Q: What surface does this antibody Fv cover on its target, a Metanogen output domain-containing protein from Thermoprotei?

A: A patch of helices, loops and a little strand, mixing charged and hydrophobic side chains. All structures and outcomes here are computed, not measured.

Q: The target, possibly one domain of the protein, is: MDNCELRLNFLRAVYSEICGIGVLTEGVVYQASQAVGRIFAENIGQTPALEAIKTALKKIGLEDFNVQRGEHEDFIVEIGASQCLICSFKEKPLPDFCPIPGFLCSILEKATGKIVFPLRWENRRFVVHENAKCRIKIRVYQSRSKG

The starting antibody is: VH: EVQLQESGPSLVKPSQTLSLTCSVTGDSVTSNGWSWIRKFPGNKLEYMGYIDLEGDAYYHPSLKSRISITRDTSKNQHYLQLSSVTTEDTATYYCANFQLEYWGEGTLVTVSA VL: DIVLTQSPATLSVTPGDSVSLSCRASQSVYGNLHWYQQKSHESPRLLIKYGTERASGIPSRFSGSGSGTDFTLSINSVETEDFGMYFCQQRGMPPLTFGGGTKLEIK

This is the structural model for those sequences.
Amino acid sequence: MDNCELRLNFLRAVYSEICGIGVLTEGVVYQASQAVGRIFAENIGQTPALEAIKTALKKIGLEDFNVQRGEHEDFIVEIGASQCLICSFKEKPLPDFCPIPGFLCSILEKATGKIVFPLRWENRRFVVHENAKCRIKIRVYQSRSKG
Amino acid sequence: EVQLQESGPSLVKPSQTLSLTCSVTGDSVTSNGWSWIRKFPGNKLEYMGYIDLEGDAYYHPSLKSRISITRDTSKNQHYLQLSSVTTEDTATYYCANFQLEYWGEGTLVTVSA
Amino acid sequence: DIVLTQSPATLSVTPGDSVSLSCRASQSVYGNLHWYQQKSHESPRLLIKYGTERASGIPSRFSGSGSGTDFTLSINSVETEDFGMYFCQQRGMPPLTFGGGTKLEIK
Repeated sequence: MDNCELRLNFLRAVYSEICGIGVLTEGVVYQASQAVGRIFAENIGQTPALEAIKTALKKIGLEDFNVQRGEHEDFIVEIGASQCLICSFKEKPLPDFCPIPGFLCSILEKATGKIVFPLRWENRRFVVHENAKCRIKIRVYQSRSKG
Repeated sequence: EVQLQESGPSLVKPSQTLSLTCSVTGDSVTSNGWSWIRKFPGNKLEYMGYIDLEGDAYYHPSLKSRISITRDTSKNQHYLQLSSVTTEDTATYYCANFQLEYWGEGTLVTVSA
Repeated sequence: DIVLTQSPATLSVTPGDSVSLSCRASQSVYGNLHWYQQKSHESPRLLIKYGTERASGIPSRFSGSGSGTDFTLSINSVETEDFGMYFCQQRGMPPLTFGGGTKLEIK
């Protein structure tokens, strides 16, 4: 295990313990991750929304992901769990609170100029884990009076 | 720097349509979303709606039947139309960017017979 | 509609006092809550964006905190130029809404 992986595992363990203490909520993690996403959005610059998401995910070191459009022009993002910074940590149960939704919502807000928000799955979280993948759904608010 | 200026009538009769123009300088009207806000007597602010980067508009539900927000990219302007006005529409009207970082000076519109 | 409830409605203080203004949302706006100042005869001025970030050119005596539904604007050592109205505004869920405002006035 190289020094980079050792440092990452230390930070993952600290993050997991902070979640267990109860000082973090899904909302707090989302808000902090939005701030990070705004920084990355400025560095990416003007780019189409789908490309912006893909570029942002690559910039945080993810390569195993799929981004597609769903119903109501939602963005559906799937990430291979083995590459997720949080989900790849195997020494503790997976943390409840993922930073990726807030990060991506800020990327999309910049790219579309619209209100965006994450949708909750049946587990009442912004992220669901299925078939070794993390899945996130983001809704872009439809601004048309009838749309 | 981005500057916004409202223009239009200061007095409108009941049942008429209020029409206001927002002129944008220092940015393209297609580079951002643009908002209309009004402040009633008594310091109550109401977000009326906006037009997004693609020209699609969003309206406050209470105004949806009477409001239209449009833009003209060649003049770098965006517009508010509010139909069937009453004295309750008397307010100071502001235009702003979507993020509400840049505001016009505001224009008082009085609705009276 | 998300209702933003600001308290107190009026806050009377002496210059040099430190104050906190509350904004509570009827449901989560997460971090999409913004604070504005409006002095007499002026347009609203953005102070704090996204709950905690000072806007460009805003003095460090202004700070924001909170997440979800409960947000606070703090002014450390109020100056005479700070008197006026303060509004919170949310963009987390349509329709976009403002709070009813807090009037900061000289005691």

Numbering sequentially along each chain, where do they meet?

A: Heavy Phe98, light Pro94 and light Leu96 gather around target Ile115. Heavy Asp52 and Glu54 form salt bridges with target Lys114, while light Tyr50 and Glu53 meet target Arg38.

Q: How does heavy Gly33→Ala/Leu53→Phe/Gln99→Tyr fare?

A: It is computed to be favorable and becomes the running best. In CDR-H2, Leu53 rests only on target Gly113, whereas the broader Phe53 also covers Gln46, Ala111 and Thr112. Two previously idle positions join in: Ala33 in CDR-H1 meets target Gly113, and Tyr99 in CDR-H3 meets target Glu109. Added packing probably helps, but no single change can be credited.

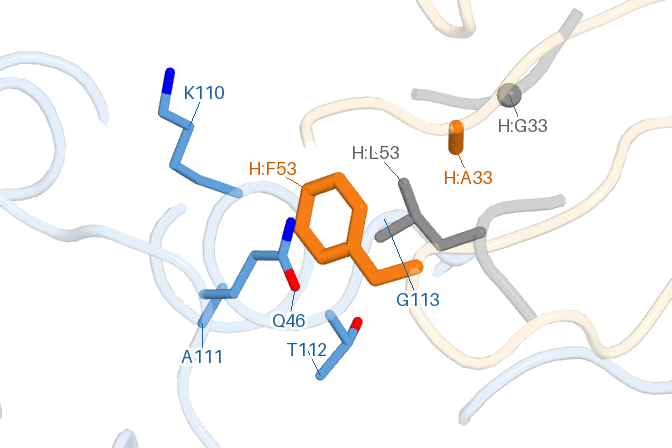
Heavy Leu53→Phe/Gly33→Ala, with old side chains gray and new ones orange, beside target Gln46 and Lys110 through Gly113 in blue. Dashes in these pictures mark polar contacts in a single prediction; the text counts only contacts that most of the models share.

Q: What about adding light Gly92→Asn?

A: This is computed to be strongly favorable and is carried forward. The CDR-L3 asparagine only grazes target Val116 and Phe117, much as glycine grazes Phe117. Elsewhere, hydrogen bonds appear from light Asn32 to target Gln34 and from the heavy Ser31 backbone to target Gln46, so the benefit may be indirect.

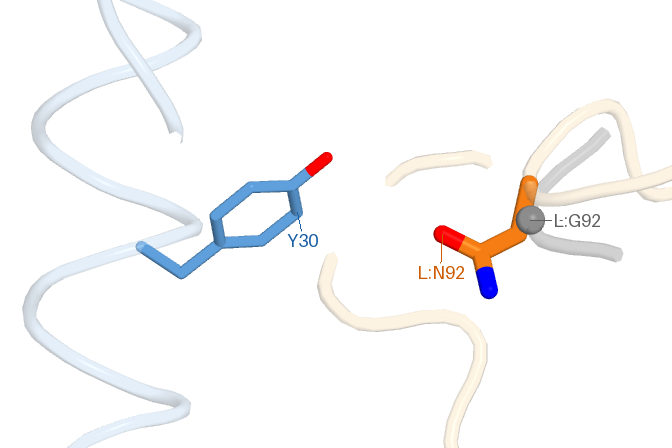
Light Gly92→Asn, shown with target Tyr30.

Q: And heavy Phe53→Met/light Gly31→Ala?

A: The pair is computed to be strongly unfavorable. It removes the ring covering target Ala111 through Gly113 and enlarges a CDR-L1 residue near target Gln31. No reliable complex is predicted, so the new contacts are unknown.

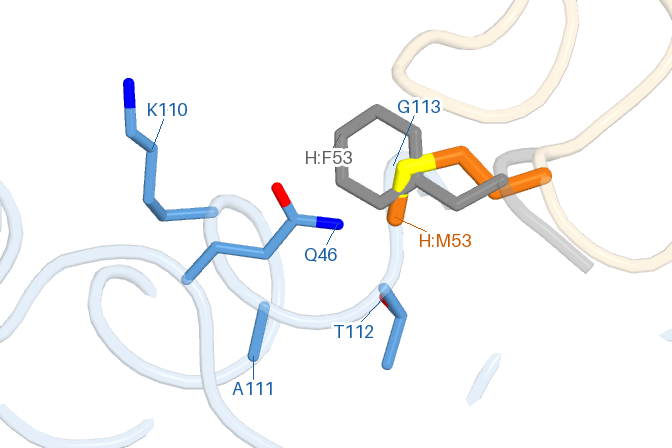
Heavy Phe53→Met beside target Gln46 and Lys110 through Gly113.

Q: What does heavy Thr30→Ile/light Asn32→Lys do?

A: Against the running best, it is computed to be strongly unfavorable. Heavy positions 30 and 31 lose their backbone hydrogen bonds to target Gln46. The longer light Lys32 bonds to the backbone of target Val116 in place of Gln34. Either disturbance could be responsible.

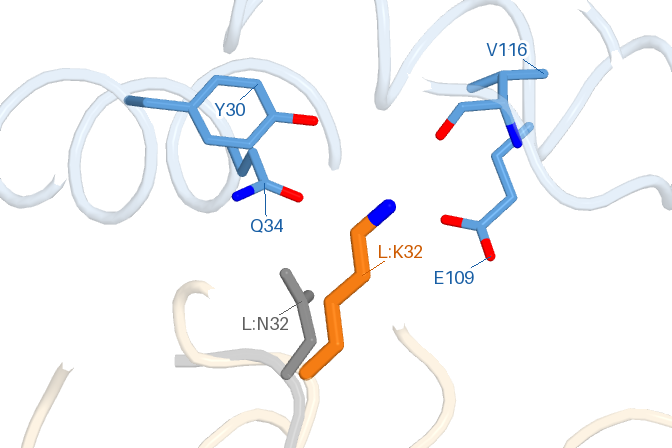
Light Asn32→Lys among target Tyr30, Gln34, Glu109 and Val116.

Q: How about heavy Phe53→Asn/light Met93→Gly?

A: This candidate is computed to be strongly unfavorable. Heavy Asn53 hydrogen-bonds to the backbone of target Lys110 and Ala111 but packs only against Thr112. Light Gly93 gives up methionine's contact with target Phe117. The new bonds apparently cannot repay the lost packing.

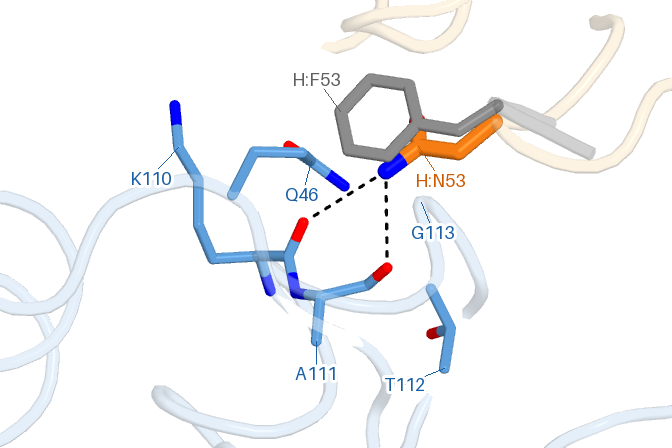
Heavy Phe53→Asn facing target Gln46 and Lys110 through Gly113.

Q: What happens with heavy Tyr99→Lys?

A: It is computed to be unfavorable. Tyrosine lies against target Glu109, while lysine finds no lasting contact despite its complementary charge. A broad ring seems to suit this spot better than a flexible cation.

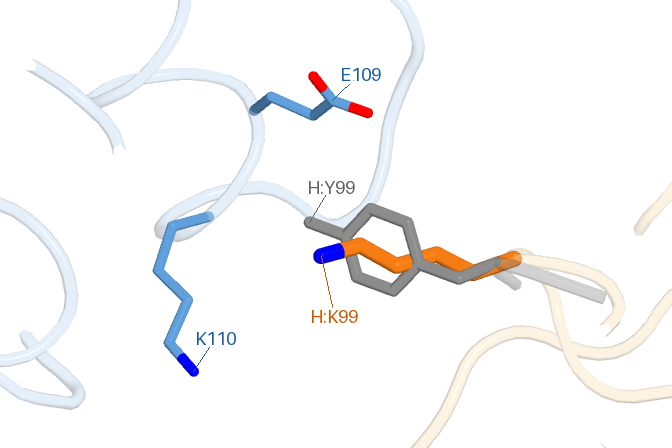
Heavy Tyr99→Lys near target Glu109 and Lys110.

Q: And heavy Tyr58→Asp/light Asn92→Gly?

A: Together they are computed to be strongly unfavorable. In CDR-H2, Asp58 still touches target Tyr141 and adds a hydrogen bond to it, but loses tyrosine's contact with target Ser143. The light change undoes a large earlier gain, which could alone explain the result.

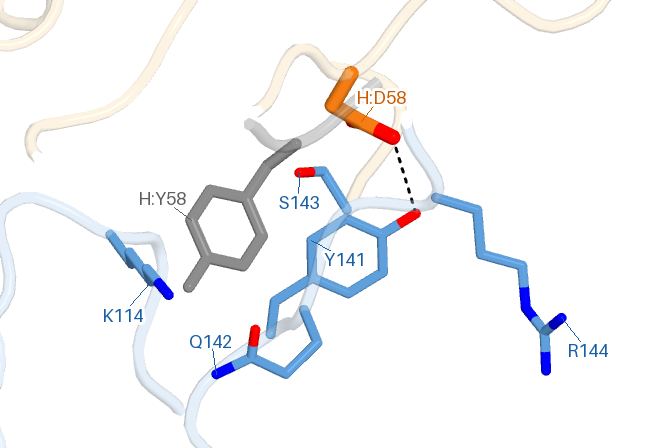
Heavy Tyr58→Asp with target Lys114 and Tyr141 through Arg144.

Q: What of heavy Phe53→Asn by itself?

A: Alone, it is computed to be strongly unfavorable. Of the ring's target contacts only Thr112 remains, and heavy Phe98 also loses target Gly113 and Lys114. A new salt bridge from heavy Asp56 to target Lys114 does not compensate. This isolates position 53, whose ring may also steady neighboring packing.

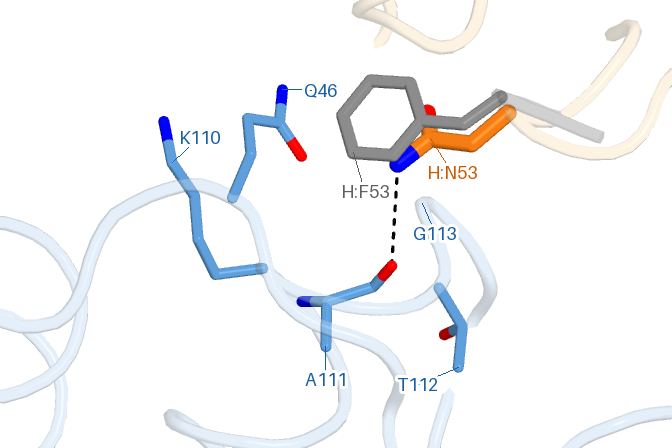
Heavy Phe53→Asn alongside target Gln46 and Lys110 through Gly113.

Q: How does heavy Asp56→Ala/light Leu96→Ala compare?

A: Trimming both is computed to be strongly unfavorable, with no dependable placement on the target. In the running best, heavy Asp56 only brushes target Lys114, while light Leu96 in CDR-L3 presses against target Ile115. Lost hydrophobic contact is a plausible cause, though the changes are not separated.

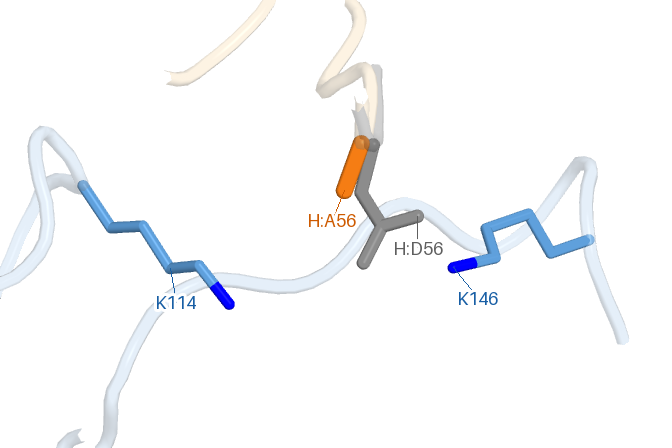
Heavy Asp56→Ala, laid onto the earlier design's pose, with target Lys114 and Lys146.

Q: What about light Asn92→Leu?

A: The change is computed to be unfavorable. Leucine skims target Tyr30 and Ile115 as well as Val116 and Phe117, without settling against any. Heavy Ser31 loses its bond to target Gln46, and heavy Tyr59 leaves target Ser145. Asparagine's advantage over both glycine and leucine may lie in loop shape, since its own contacts explain little.

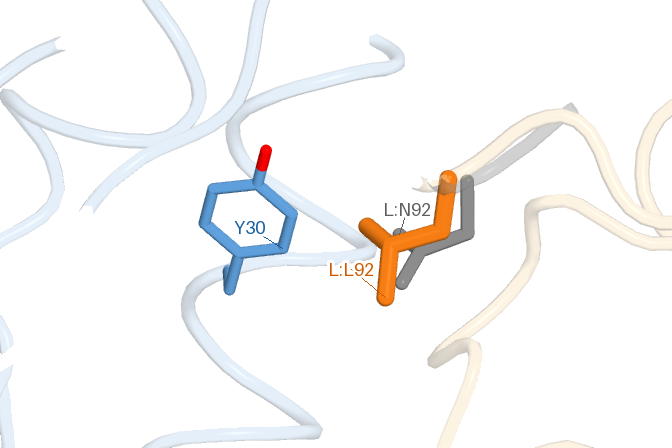
Light Asn92→Leu, shown with target Tyr30.

Q: And heavy Phe53→Thr/light Pro94→Val?

A: That combination is computed to be strongly unfavorable. Heavy Thr53 scarcely reaches target Thr112, and light Val94 keeps target Ile115 and Tyr141 but loses Phe117. Both thin the packing, and removing proline may also loosen CDR-L3.

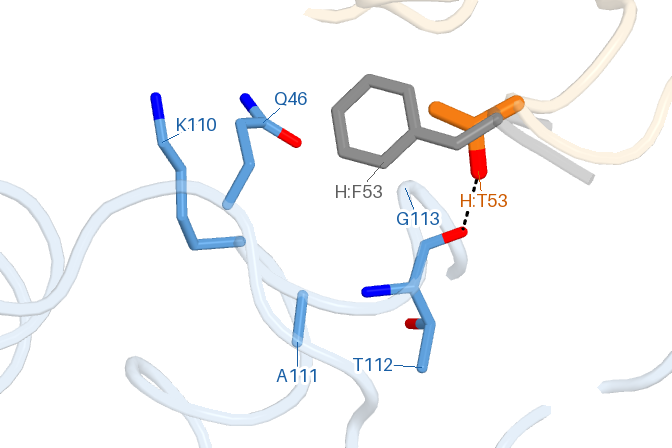
Heavy Phe53→Thr beside target Gln46 and Lys110 through Gly113.

Q: What comes of heavy Tyr50→Gly/light Thr52→Ser?

A: It is computed to be favorable, and both changes enter the running best. Heavy Tyr50, in CDR-H2, lies against target Lys114 and Ile115 and bonds to the Ile115 backbone. Glycine does none of this, but heavy Tyr58 now reaches Ile115. Light position 52 has no lasting contact either way. Removing the ring may let its neighbors settle, though the contacts do not clearly explain the gain.

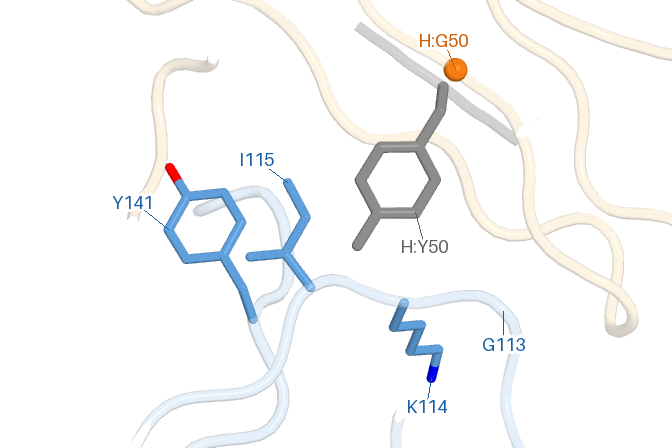
Heavy Tyr50→Gly with target Gly113, Lys114, Ile115 and Tyr141.

Q: How does light Tyr50→Ile fare?

A: This one is computed to be strongly unfavorable. Both CDR-L2 side chains touch target Arg38, and contacts are even gained elsewhere, leaving the drop unexplained. Perhaps an aromatic face suits arginine's flat, charged end better than a branched aliphatic group does.

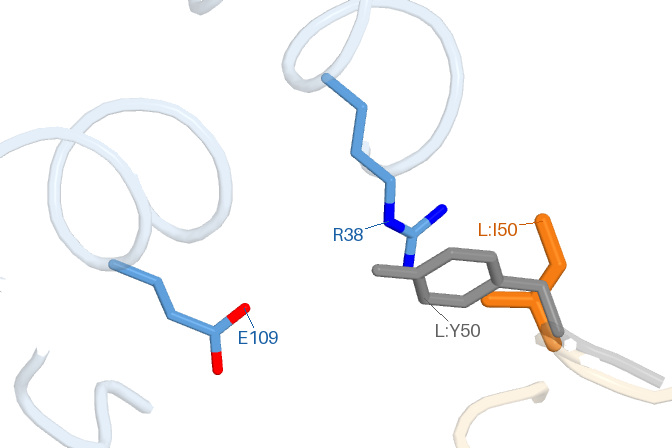
Light Tyr50→Ile near target Arg38 and Glu109.

Q: What about heavy Phe53→Ser/light Tyr50→Gly/light Leu96→Val?

A: The trio is computed to be strongly unfavorable and yields no trustworthy complex. It shrinks the side chains facing target Gly113, Arg38 and Ile115, respectively, probably removing too much packing at once.

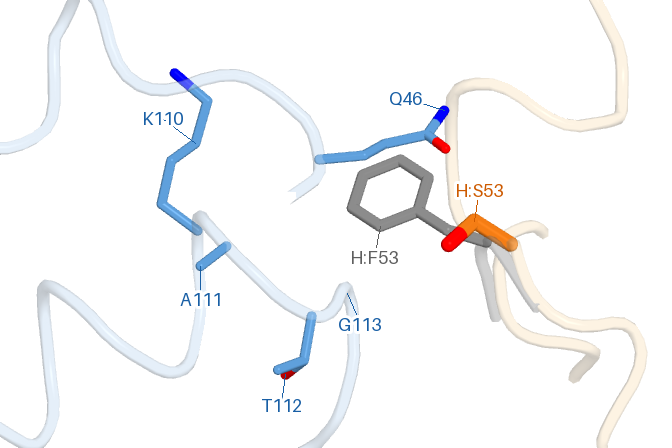
Heavy Phe53→Ser, laid onto the earlier design's pose, with target Gln46 and Lys110 through Gly113.

Q: And heavy Phe98→Leu/heavy Tyr99→Phe/light Gly31→Ser?

A: These are computed to be strongly unfavorable. In CDR-H3, Phe98 spans target Glu109, Gly113, Lys114 and Ile115, whereas leucine keeps only Gly113. Heavy Phe99 retains target Glu109, and light Ser31 meets target Gln31 more closely. Position 98 shows the clearest loss, but is not tested alone.

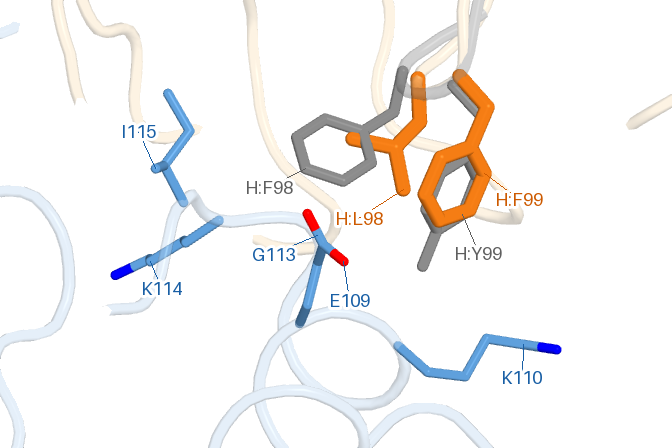
Heavy Phe98→Leu/Tyr99→Phe with target Glu109, Lys110 and Gly113 through Ile115.

Q: What does heavy Tyr99→Phe/light Met93→Glu give?

A: A candidate computed to be unfavorable. Heavy Phe99 still meets target Glu109, and light Glu93 still meets target Phe117. The cost may therefore come from chemistry: a missing hydroxyl, or a charge placed against a hydrophobic ring.

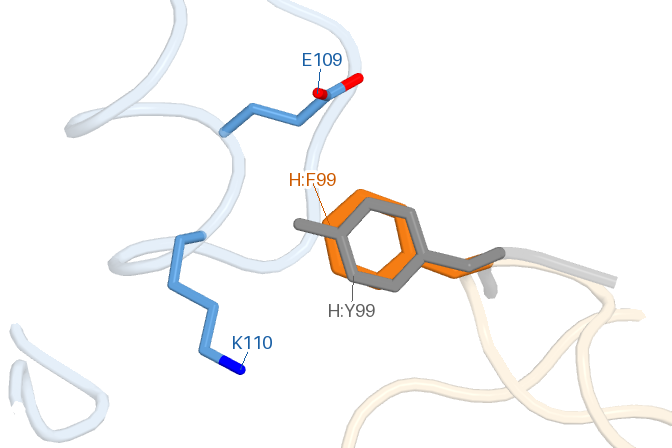
Heavy Tyr99→Phe near target Glu109 and Lys110.

Q: Which design is best overall?

A: The one carrying heavy Gly33→Ala/Tyr50→Gly/Leu53→Phe/Gln99→Tyr and light Thr52→Ser/Gly92→Asn. Relative to the start it is computed to be strongly favorable, with a confidently predicted interface.

Its sequence is: VH: EVQLQESGPSLVKPSQTLSLTCSVTGDSVTSNAWSWIRKFPGNKLEYMGGIDFEGDAYYHPSLKSRISITRDTSKNQHYLQLSSVTTEDTATYYCANFYLEYWGEGTLVTVSA VL: DIVLTQSPATLSVTPGDSVSLSCRASQSVYGNLHWYQQKSHESPRLLIKYGSERASGIPSRFSGSGSGTDFTLSINSVETEDFGMYFCQQRNMPPLTFGGGTKLEIK

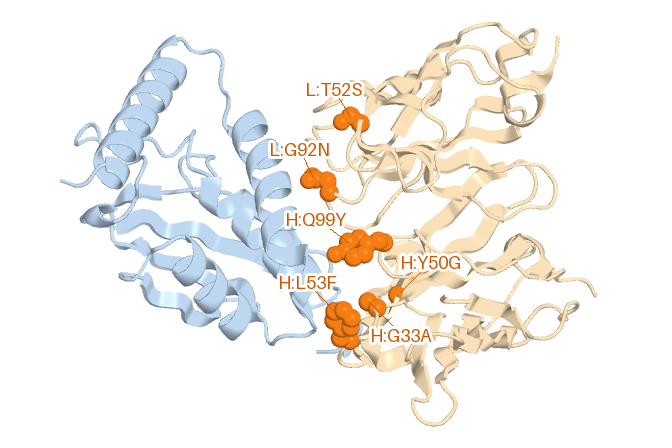
The whole final complex, with the target pale blue, the binder pale orange and side chains that differ from the start as orange spheres.

Q: What does this target want from a binder?

A: The predictions favor aromatic rings at heavy 53, over target Gln46 and Ala111 through Gly113; at heavy 99, against target Glu109; and at light 50, against target Arg38. They also favor asparagine at light 92. Single changes support each of these.

Combined changes suggest keeping heavy Phe98 and light Met93, Pro94 and Leu96 as a hydrophobic cover for target Ile115 and Phe117, with small residues accepted at heavy 33 and 50. Heavy Asp52 and Glu54 retain their modelled salt bridges to target Lys114, though neither is varied.

The predictions argue against shrinking the key rings or trading their packing for a hydrogen bond or a seemingly complementary charge.